# Tuning a nanobody against a helical surface of a DUF29 protein

The nanobody covered a helical surface of a DUF29 family protein from Cyanobacteriota, where leucine, alanine and tyrosine side chains lay among polar and charged ones, including several arginines.

Target sequence: MSPTMMRQFWSLVEGIRANIPVALDDNSLEQWLLRQLRSEQALNYRETAIFSNYIHSRLPLIRELVQEC

Starting nanobody: QVQLQESGGGLVQAGGSLRLSCTTSGFTSARYTMSWFRQAPGEEREFVGAIDWILGSTSYADSVEGRFTISRDNAKNTFYLQMNSLKTEDTAVYYCARIDGMTSDYYRPDEYDVWGQGTQVTVSS

A model of the two together, with the target as the first chain:
């Protein structure tokens, strides 16, 4: 996971924070976030795998940030 | 326990079509990548194609792109390999395999943790 990819992801999360669907289970929320990333930029299979694994590992943090809104 | 079972192999003439199935059971998570590999006698396992659980994104080996299609039926816990325009060099034992989550090295057999038993596909001229 590159610094550029991390900036892209967290910039996305900050921009859509109020709209993140907190009621989804973990797998559905990961899928939803990946769809948002893909709407902003083309992702090949390799990039999708990198983001998927990162989101999976950071999902508790993402949920905490959304709840603090 | 996680199990995979291939079916649908057989004998087919060159130019023909065949659809393989991979039935899955015992999965504790929907978060996985499924791939098809094949192995001809005396050869190493060769990547055929992969499909992810998240977006349904597919990737294929150059030798099969445009001829083979991977799809899934989540209601039946089944993955398919539709093989069209078959050639004699497609003769092999075909395996389905899975890995938890995703990997950028989806083309490497060593990345996969669960394998089926294989199904023979024979393409005659």
């Amino acid at each position: 996971m590159s610094p550029t990819m991390m900036r892209q992801f967290w910039s996305l999360v900050e921009g859509i924070r109020a709209n993140i669907p907190v009621a989804l289970d973990d797998n559905s929320l990961e899928q939803w976030l990946l769809r948002q990333l893909r709407s902003e930029q083309a992702l090949n299979y390799r990039e999708t795998a990198i983001f998927s694994n990162y989101i999976h590992s950071r999902l508790p943090l993402i949920r905490e940030l959304v709840q603090e809104c | 326990q996680v199990q995979l079972q291939e079916s649908g192999g057989g004998l087919v003439q060159a130019g023909g079509s065949l659809r393989l199935s991979c039935t899955t059971s015992g999965f504790t998570s929907a978060r996985y990548t499924m791939s098809w590999f094949r192995q001809a006698p005396g050869e190493e396992r060769e990547f055929v194609g992969a499909i992810d659980w998240i977006l349904g994104s597919t990737s294929y080996a150059d030798s099969v792109e445009g001829r083979f299609t991977i799809s899934r039926d989540n209601a039946k816990n089944t993955f398919y390999l539709q093989m069209n325009s078959l050639k004699t060099e497609d003769t092999a034992v075909y395996y389905c395999a899975r890995i938890d989550g995703m990997t950028s090295d989806y083309y490497r057999p060593d990345e996969y943790d669960v394998w089926g038993q294989g199904t023979q596909v024979t393409v005659s001229s």

All structures and binding effects described here were computed, not measured. Numbering is sequential along each chain rather than by an antibody scheme.

At the start, binder R31 in CDR1 formed a salt bridge with target E30. In CDR2, I54 rested against target Q31 and L34, and L55 against target R35, R38 and T48. Binder T33, D52, M102 and Y106 gathered around target Y45. Each variant was made from, and compared with, the best design so far, called the template.

## 1. S to F at position 57

Changing S to F at position 57 in CDR2 was predicted to be neutral, and the template stayed. The serine had only grazed target Y45. The variant could not be placed reliably, so what the ring did was unclear.

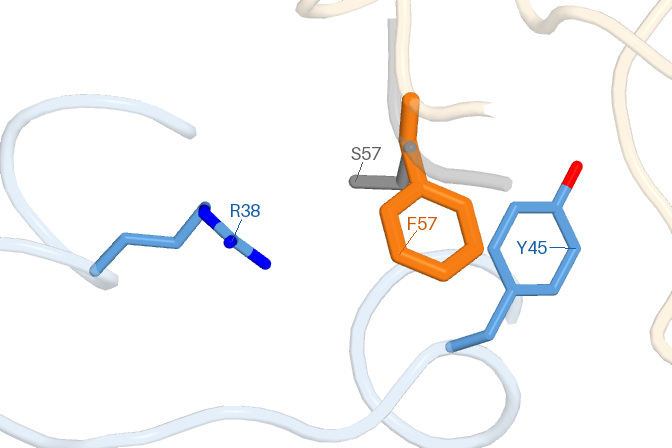
S to F at position 57, with the old side chain gray, the new one orange, and target R38 and Y45 blue. Dashes in these pictures mark polar contacts in a single prediction; the discussion ignores those that don't recur across predictions.

## 2. D to Q at position 52 and I to V at position 54

Together, D to Q at position 52 and I to V at position 54 ranked far better, and both CDR2 edits entered the template. Q52 kept the aspartate's contact with target Y45 and added a hydrogen bond to its backbone, plausibly because glutamine reaches farther and can act as a donor. The smaller V54 kept target L34 but exchanged Q31 for T48 and S52.

Binder W53 and the L55 backbone now engaged target Q31, and binder S59 reached target Y45. Binder R31 lost its packing against target E30, and binder M102 let go of target Y45 and T48. Neither edit was tried alone, so the credit belongs to the pair.

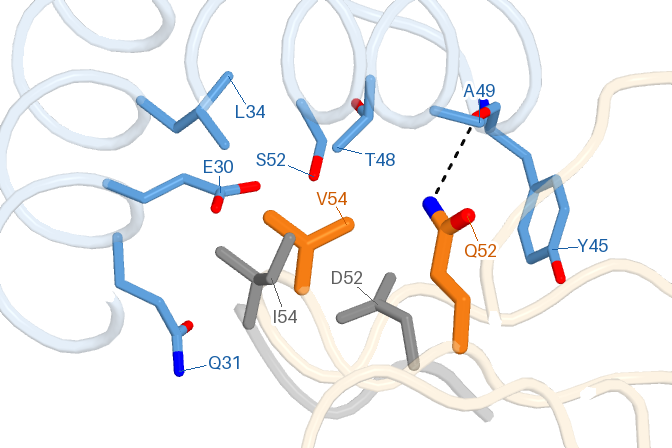
D to Q at position 52 and I to V at position 54, with target E30, Q31, L34, Y45, T48, A49 and S52.

## 3. V to L at position 54

V to L at position 54 gave a far poorer predicted binder. Valine had nestled against target L34, T48 and S52, whereas leucine lay against E30 and Q31, its backbone hydrogen bonding to Q31. Binder W53 lost its packing against target N27, E30 and Q31. The longer side chain probably fitted valine's niche badly and displaced its neighbour.

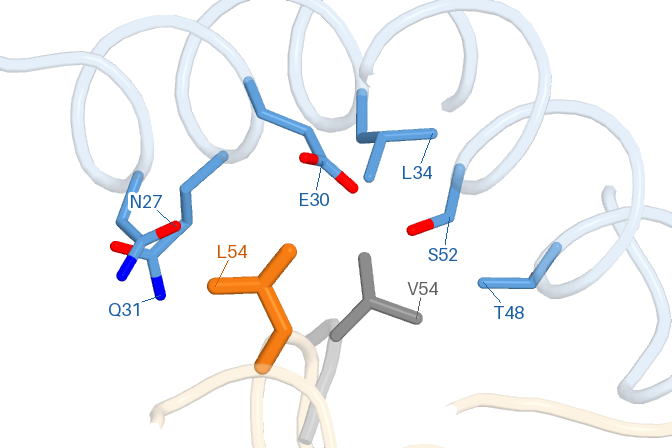
V to L at position 54, with target N27, E30, Q31, L34, T48 and S52.

## 4. A to F at position 50

The variant with A to F at position 50 in CDR2 ranked far worse. Alanine had sat just within reach of target Y45, and no dependable complex emerged with phenylalanine. There may have been too little room for a ring.

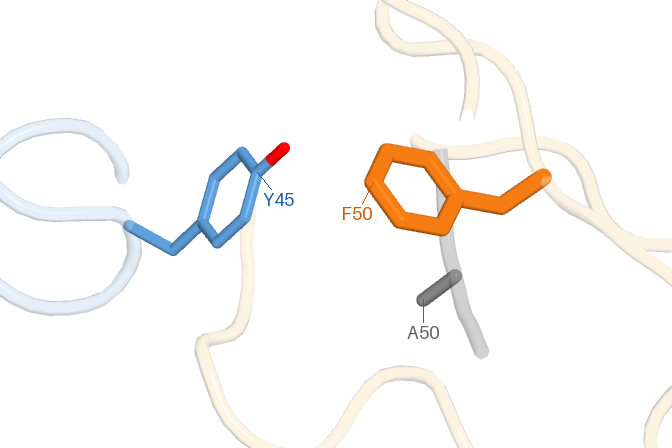
A to F at position 50, beside target Y45.

## 5. I to W at position 51

I to W at position 51 in CDR2 was predicted to improve binding and was carried forward. Both residues only skimmed target Y45, so direct contact did not explain the gain. However, the binder's W53 backbone gained a hydrogen bond to target Q31, and binder L55 gained contact with target T48, suggesting that tryptophan adjusted how the loop sat.

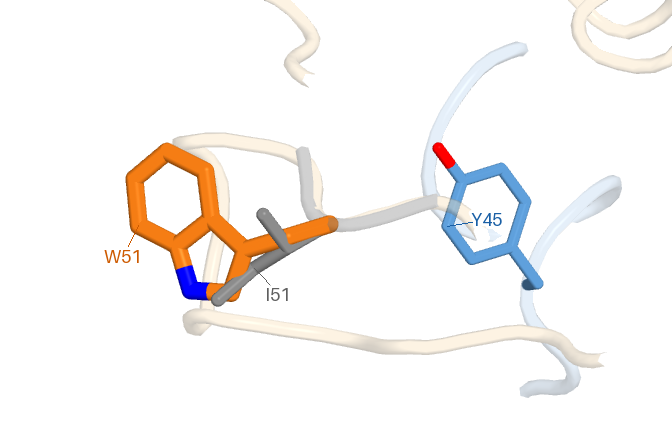
I to W at position 51, with target Y45.

## 6. A to N at position 30 and V to E at position 54

Combining A to N at position 30 with V to E at position 54 was predicted to be strongly deleterious. A30 in CDR1 had hardly met target N27, while V54 had fitted against target L34, T48 and S52. The new binding geometry was uncertain. Burying a charge in valine's place could be costly, but the edits were not separated.

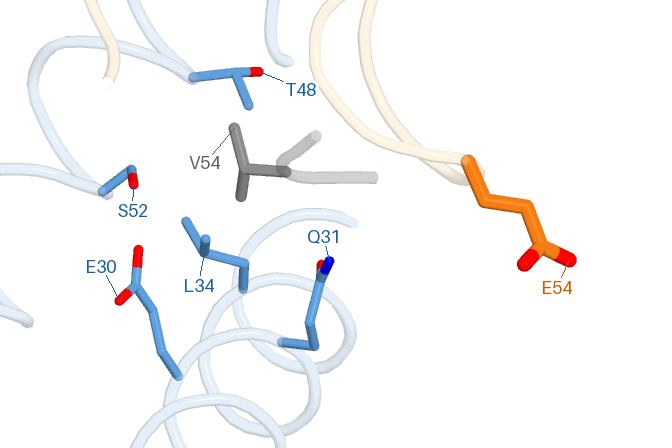
V to E at position 54, overlaid on the earlier design's pose, with target E30, Q31, L34, T48 and S52.

## 7. L to D at position 55

With L to D at position 55, the design ranked far worse. Leucine had lain across target L34, R35, R38 and T48, with a backbone hydrogen bond to Q31. Aspartate offered only a salt bridge to R38, and binder R31, W53 and S57 also lost interactions. The charge pair apparently could not replace nonpolar packing, which arginines can support through their long stems.

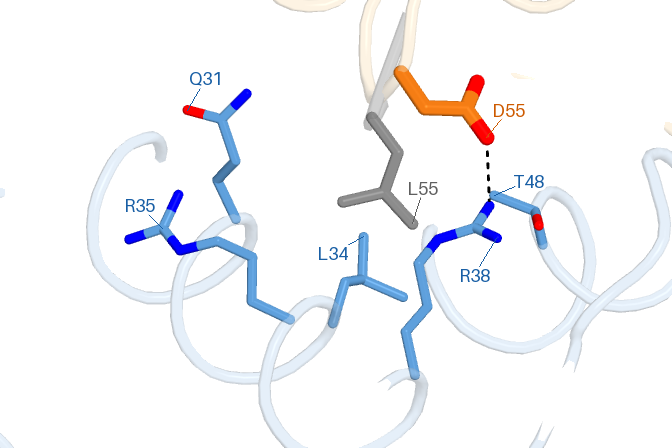
L to D at position 55, with target Q31, L34, R35, R38 and T48.

## 8. Y to R at position 106

Y to R at position 106 in CDR3 was predicted to impair binding severely. The tyrosine had leaned on target Y45, and the arginine variant had no trustworthy placement. Losing the ring and bringing positive charge near target R46 may both have hurt.

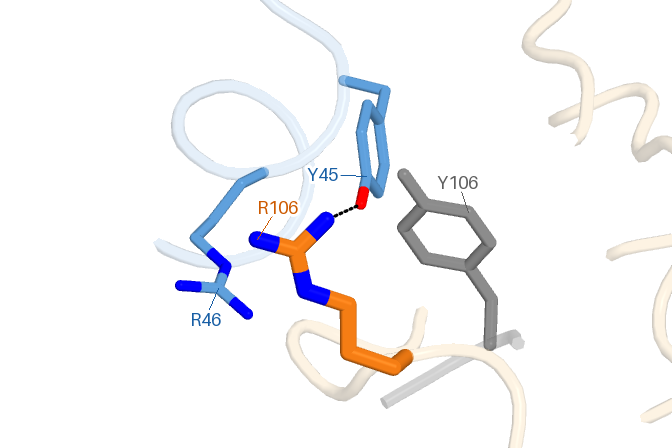
Y to R at position 106, with target Y45 and R46.

## 9. R to N at position 31 and Q to Y at position 52

Pairing R to N at position 31 with Q to Y at position 52 produced a much poorer predicted binder. In the template, R31 had bonded to target E30 and S52, and binder Q52 to the backbone of target Y45. Both sets of interactions were at risk, but the complex was too uncertain to apportion blame.

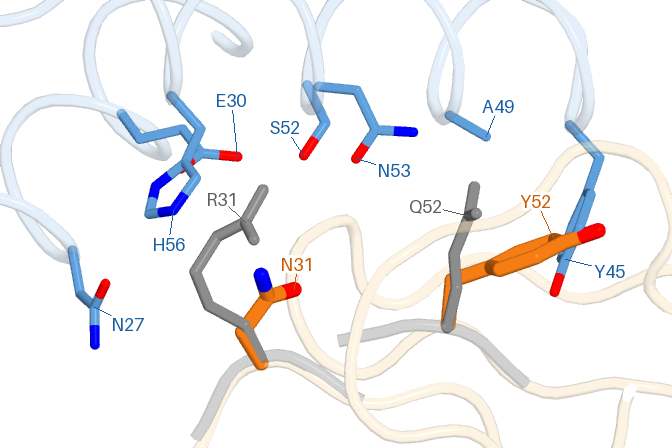
R to N at position 31 and Q to Y at position 52, overlaid on the earlier design's pose, with target N27, E30, Y45, A49, S52, N53 and H56.

## 10. Y to W at position 106

Y to W at position 106 ranked far worse. Tryptophan still met target Y45, but binder Q52 lost its hydrogen bond to that residue's backbone. Since arginine also fared badly here, the site seemed to favor tyrosine's particular shape and perhaps its hydroxyl.

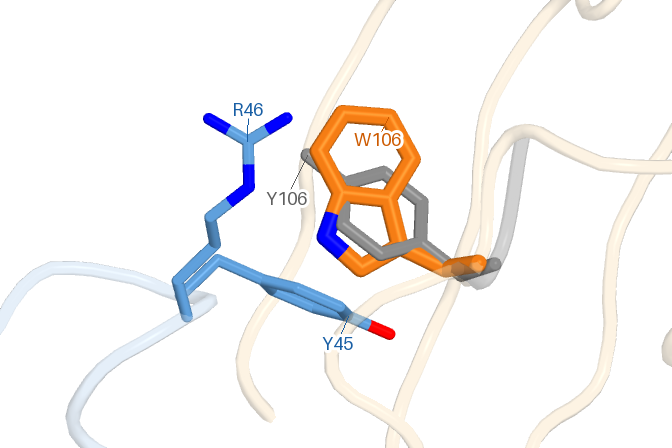
Y to W at position 106, with target Y45 and R46.

## 11. T to D at position 58

Changing T to D at position 58 in CDR2 was predicted to be highly deleterious. Threonine had only marginal contact with target Y45, and the variant's position on the target was unresolved. The contacts did not explain the loss.

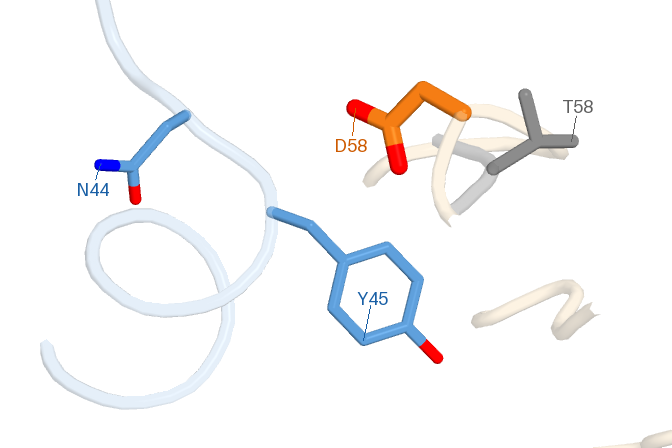
T to D at position 58, overlaid on the earlier design's pose, with target N44 and Y45.

## 12. Y to E at position 107

Y to E at position 107 in CDR3 made a better predicted binder, which became the template. Tyrosine had merely brushed target R46, whereas glutamate formed a salt bridge with it. Binder Q52 also gained contact with target A49, while binder R31 lost its hydrogen bond to the backbone of target S52. The charge pair probably helped because it came at little cost in packing.

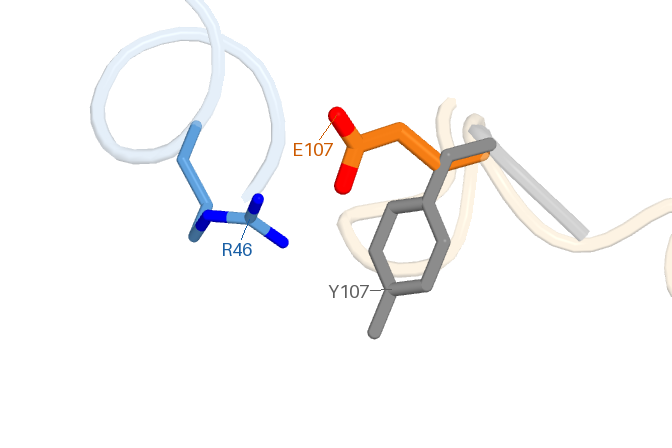
Y to E at position 107, with target R46.

## 13. W to N at position 53 and T to M at position 58

The variant carrying W to N at position 53 and T to M at position 58 ranked far worse. W53 had spread over target N27, E30 and Q31, a span asparagine would struggle to cover, while T58 had been peripheral. No reliable arrangement was found, and either edit could have been responsible.

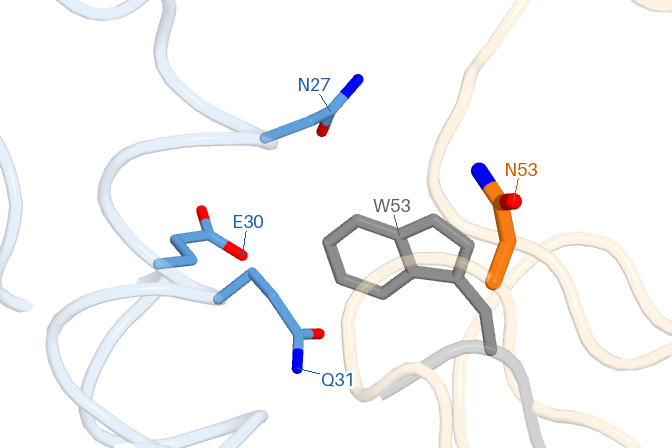
W to N at position 53, with target N27, E30 and Q31.

## 14. L to A at position 55

L to A at position 55 was predicted to impair binding greatly. Alanine held no consistent contact with the target, and the binder's W53 backbone lost its hydrogen bond to target Q31. A methyl group was presumably too short to cover leucine's patch on target L34, R35, R38 and T48.

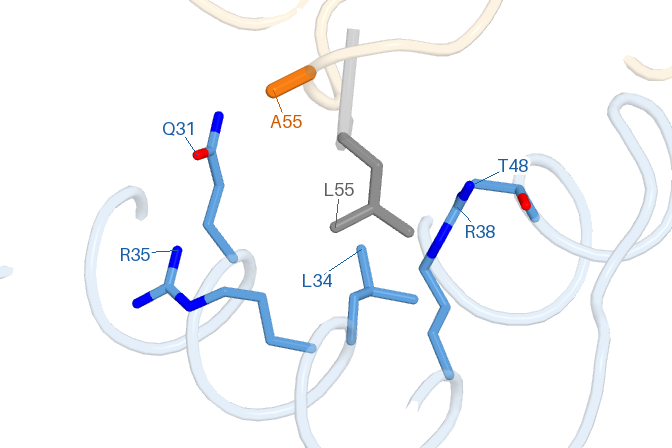
L to A at position 55, with target Q31, L34, R35, R38 and T48.

## 15. S to W at position 59

S to W at position 59 in CDR2 yielded a far poorer predicted binder. Both residues contacted target Y45. Binder Q52 lost target A49, and binder R31 traded contact with target N27 for hydrogen bonds to N53 and the S52 backbone. The bulk may have shifted the interface, though these mixed changes did not clearly explain so large a drop.

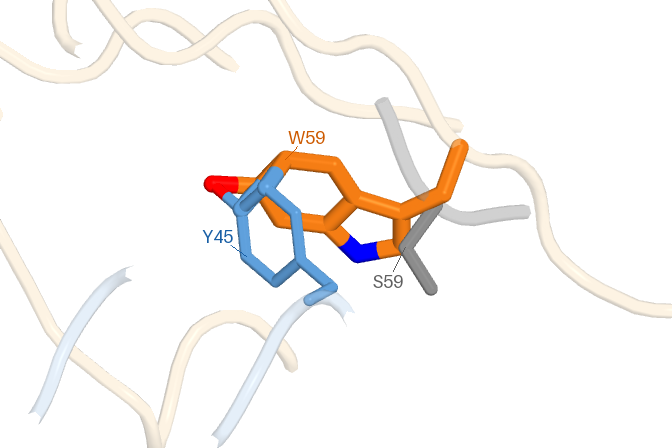
S to W at position 59, beside target Y45.

## 16. T to Y at position 58

T to Y at position 58 ranked far worse. Threonine had scarcely reached target Y45, and the variant's contacts could not be assigned. Every variant replacing it fared badly, hinting that this small, beta-branched residue supported the shape of CDR2.

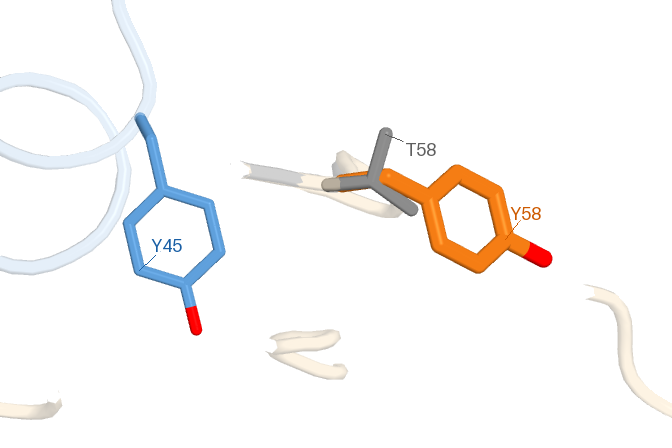
T to Y at position 58, overlaid on the earlier design's pose, with target Y45.

## 17. R to N at position 31

On its own, R to N at position 31 was predicted to be strongly deleterious. Arginine had lain against target N27 and H56, paired with E30 and hydrogen bonded to S52. The variant gave no convincing complex, probably because asparagine lacked both the reach and the charge for that network.

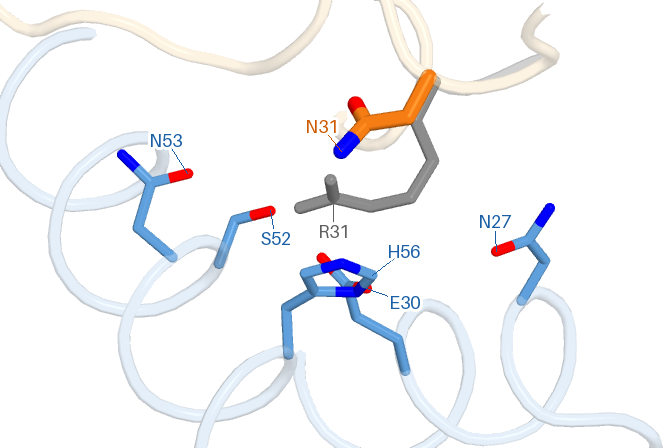
R to N at position 31, overlaid on the earlier design's pose, with target N27, E30, S52, N53 and H56.

## 18. L to K at position 55

With L to K at position 55, the nanobody ranked far worse. Its placement was uncertain, but lysine would have brought positive charge to leucine's spot beside target R35 and R38. Together with aspartate and alanine, it pointed to a need for nonpolar bulk.

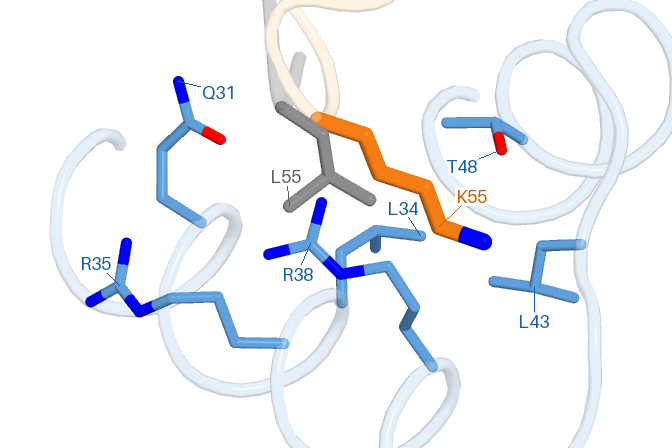
L to K at position 55, overlaid on the earlier design's pose, with target Q31, L34, R35, R38, L43 and T48.

## The resulting design and the target's preferences

The best design carried I to W at position 51, D to Q at position 52, I to V at position 54 and Y to E at position 107. It ranked far better than the start, and its interface was predicted with confidence.

Final nanobody: QVQLQESGGGLVQAGGSLRLSCTTSGFTSARYTMSWFRQAPGEEREFVGAWQWVLGSTSYADSVEGRFTISRDNAKNTFYLQMNSLKTEDTAVYYCARIDGMTSDYERPDEYDVWGQGTQVTVSS

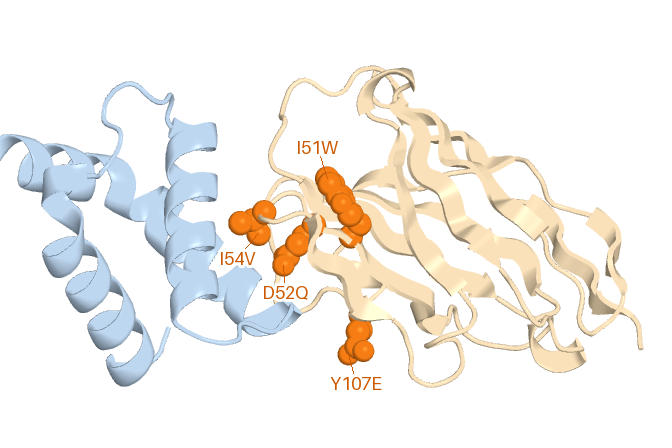
The whole final complex, with the target pale blue, the binder pale orange and side chains that differ from the start as orange spheres.

The predictions favored an interface centred on the binder's CDR2: a broad aromatic W53 over target N27, E30 and Q31, a compact V54 against target L34, T48 and S52, and a larger nonpolar L55 reaching target R35 and R38. Binder W51 appeared to help indirectly. Around target Y45, they favored glutamine at binder position 52 for backbone hydrogen bonding, tyrosine at 106, and small residues at 50 and 59. On the flanks, they favored complementary charges, with binder R31 meeting target E30 and binder E107 meeting target R46.

They disfavored large rings at binder positions 50 and 59, leucine at 54, a charged or tiny residue at 55, and the replacements tried for R31, T58 and Y106. A new salt bridge was predicted to be beneficial where it replaced a marginal contact, but deleterious where it cost a well-seated hydrophobic side chain.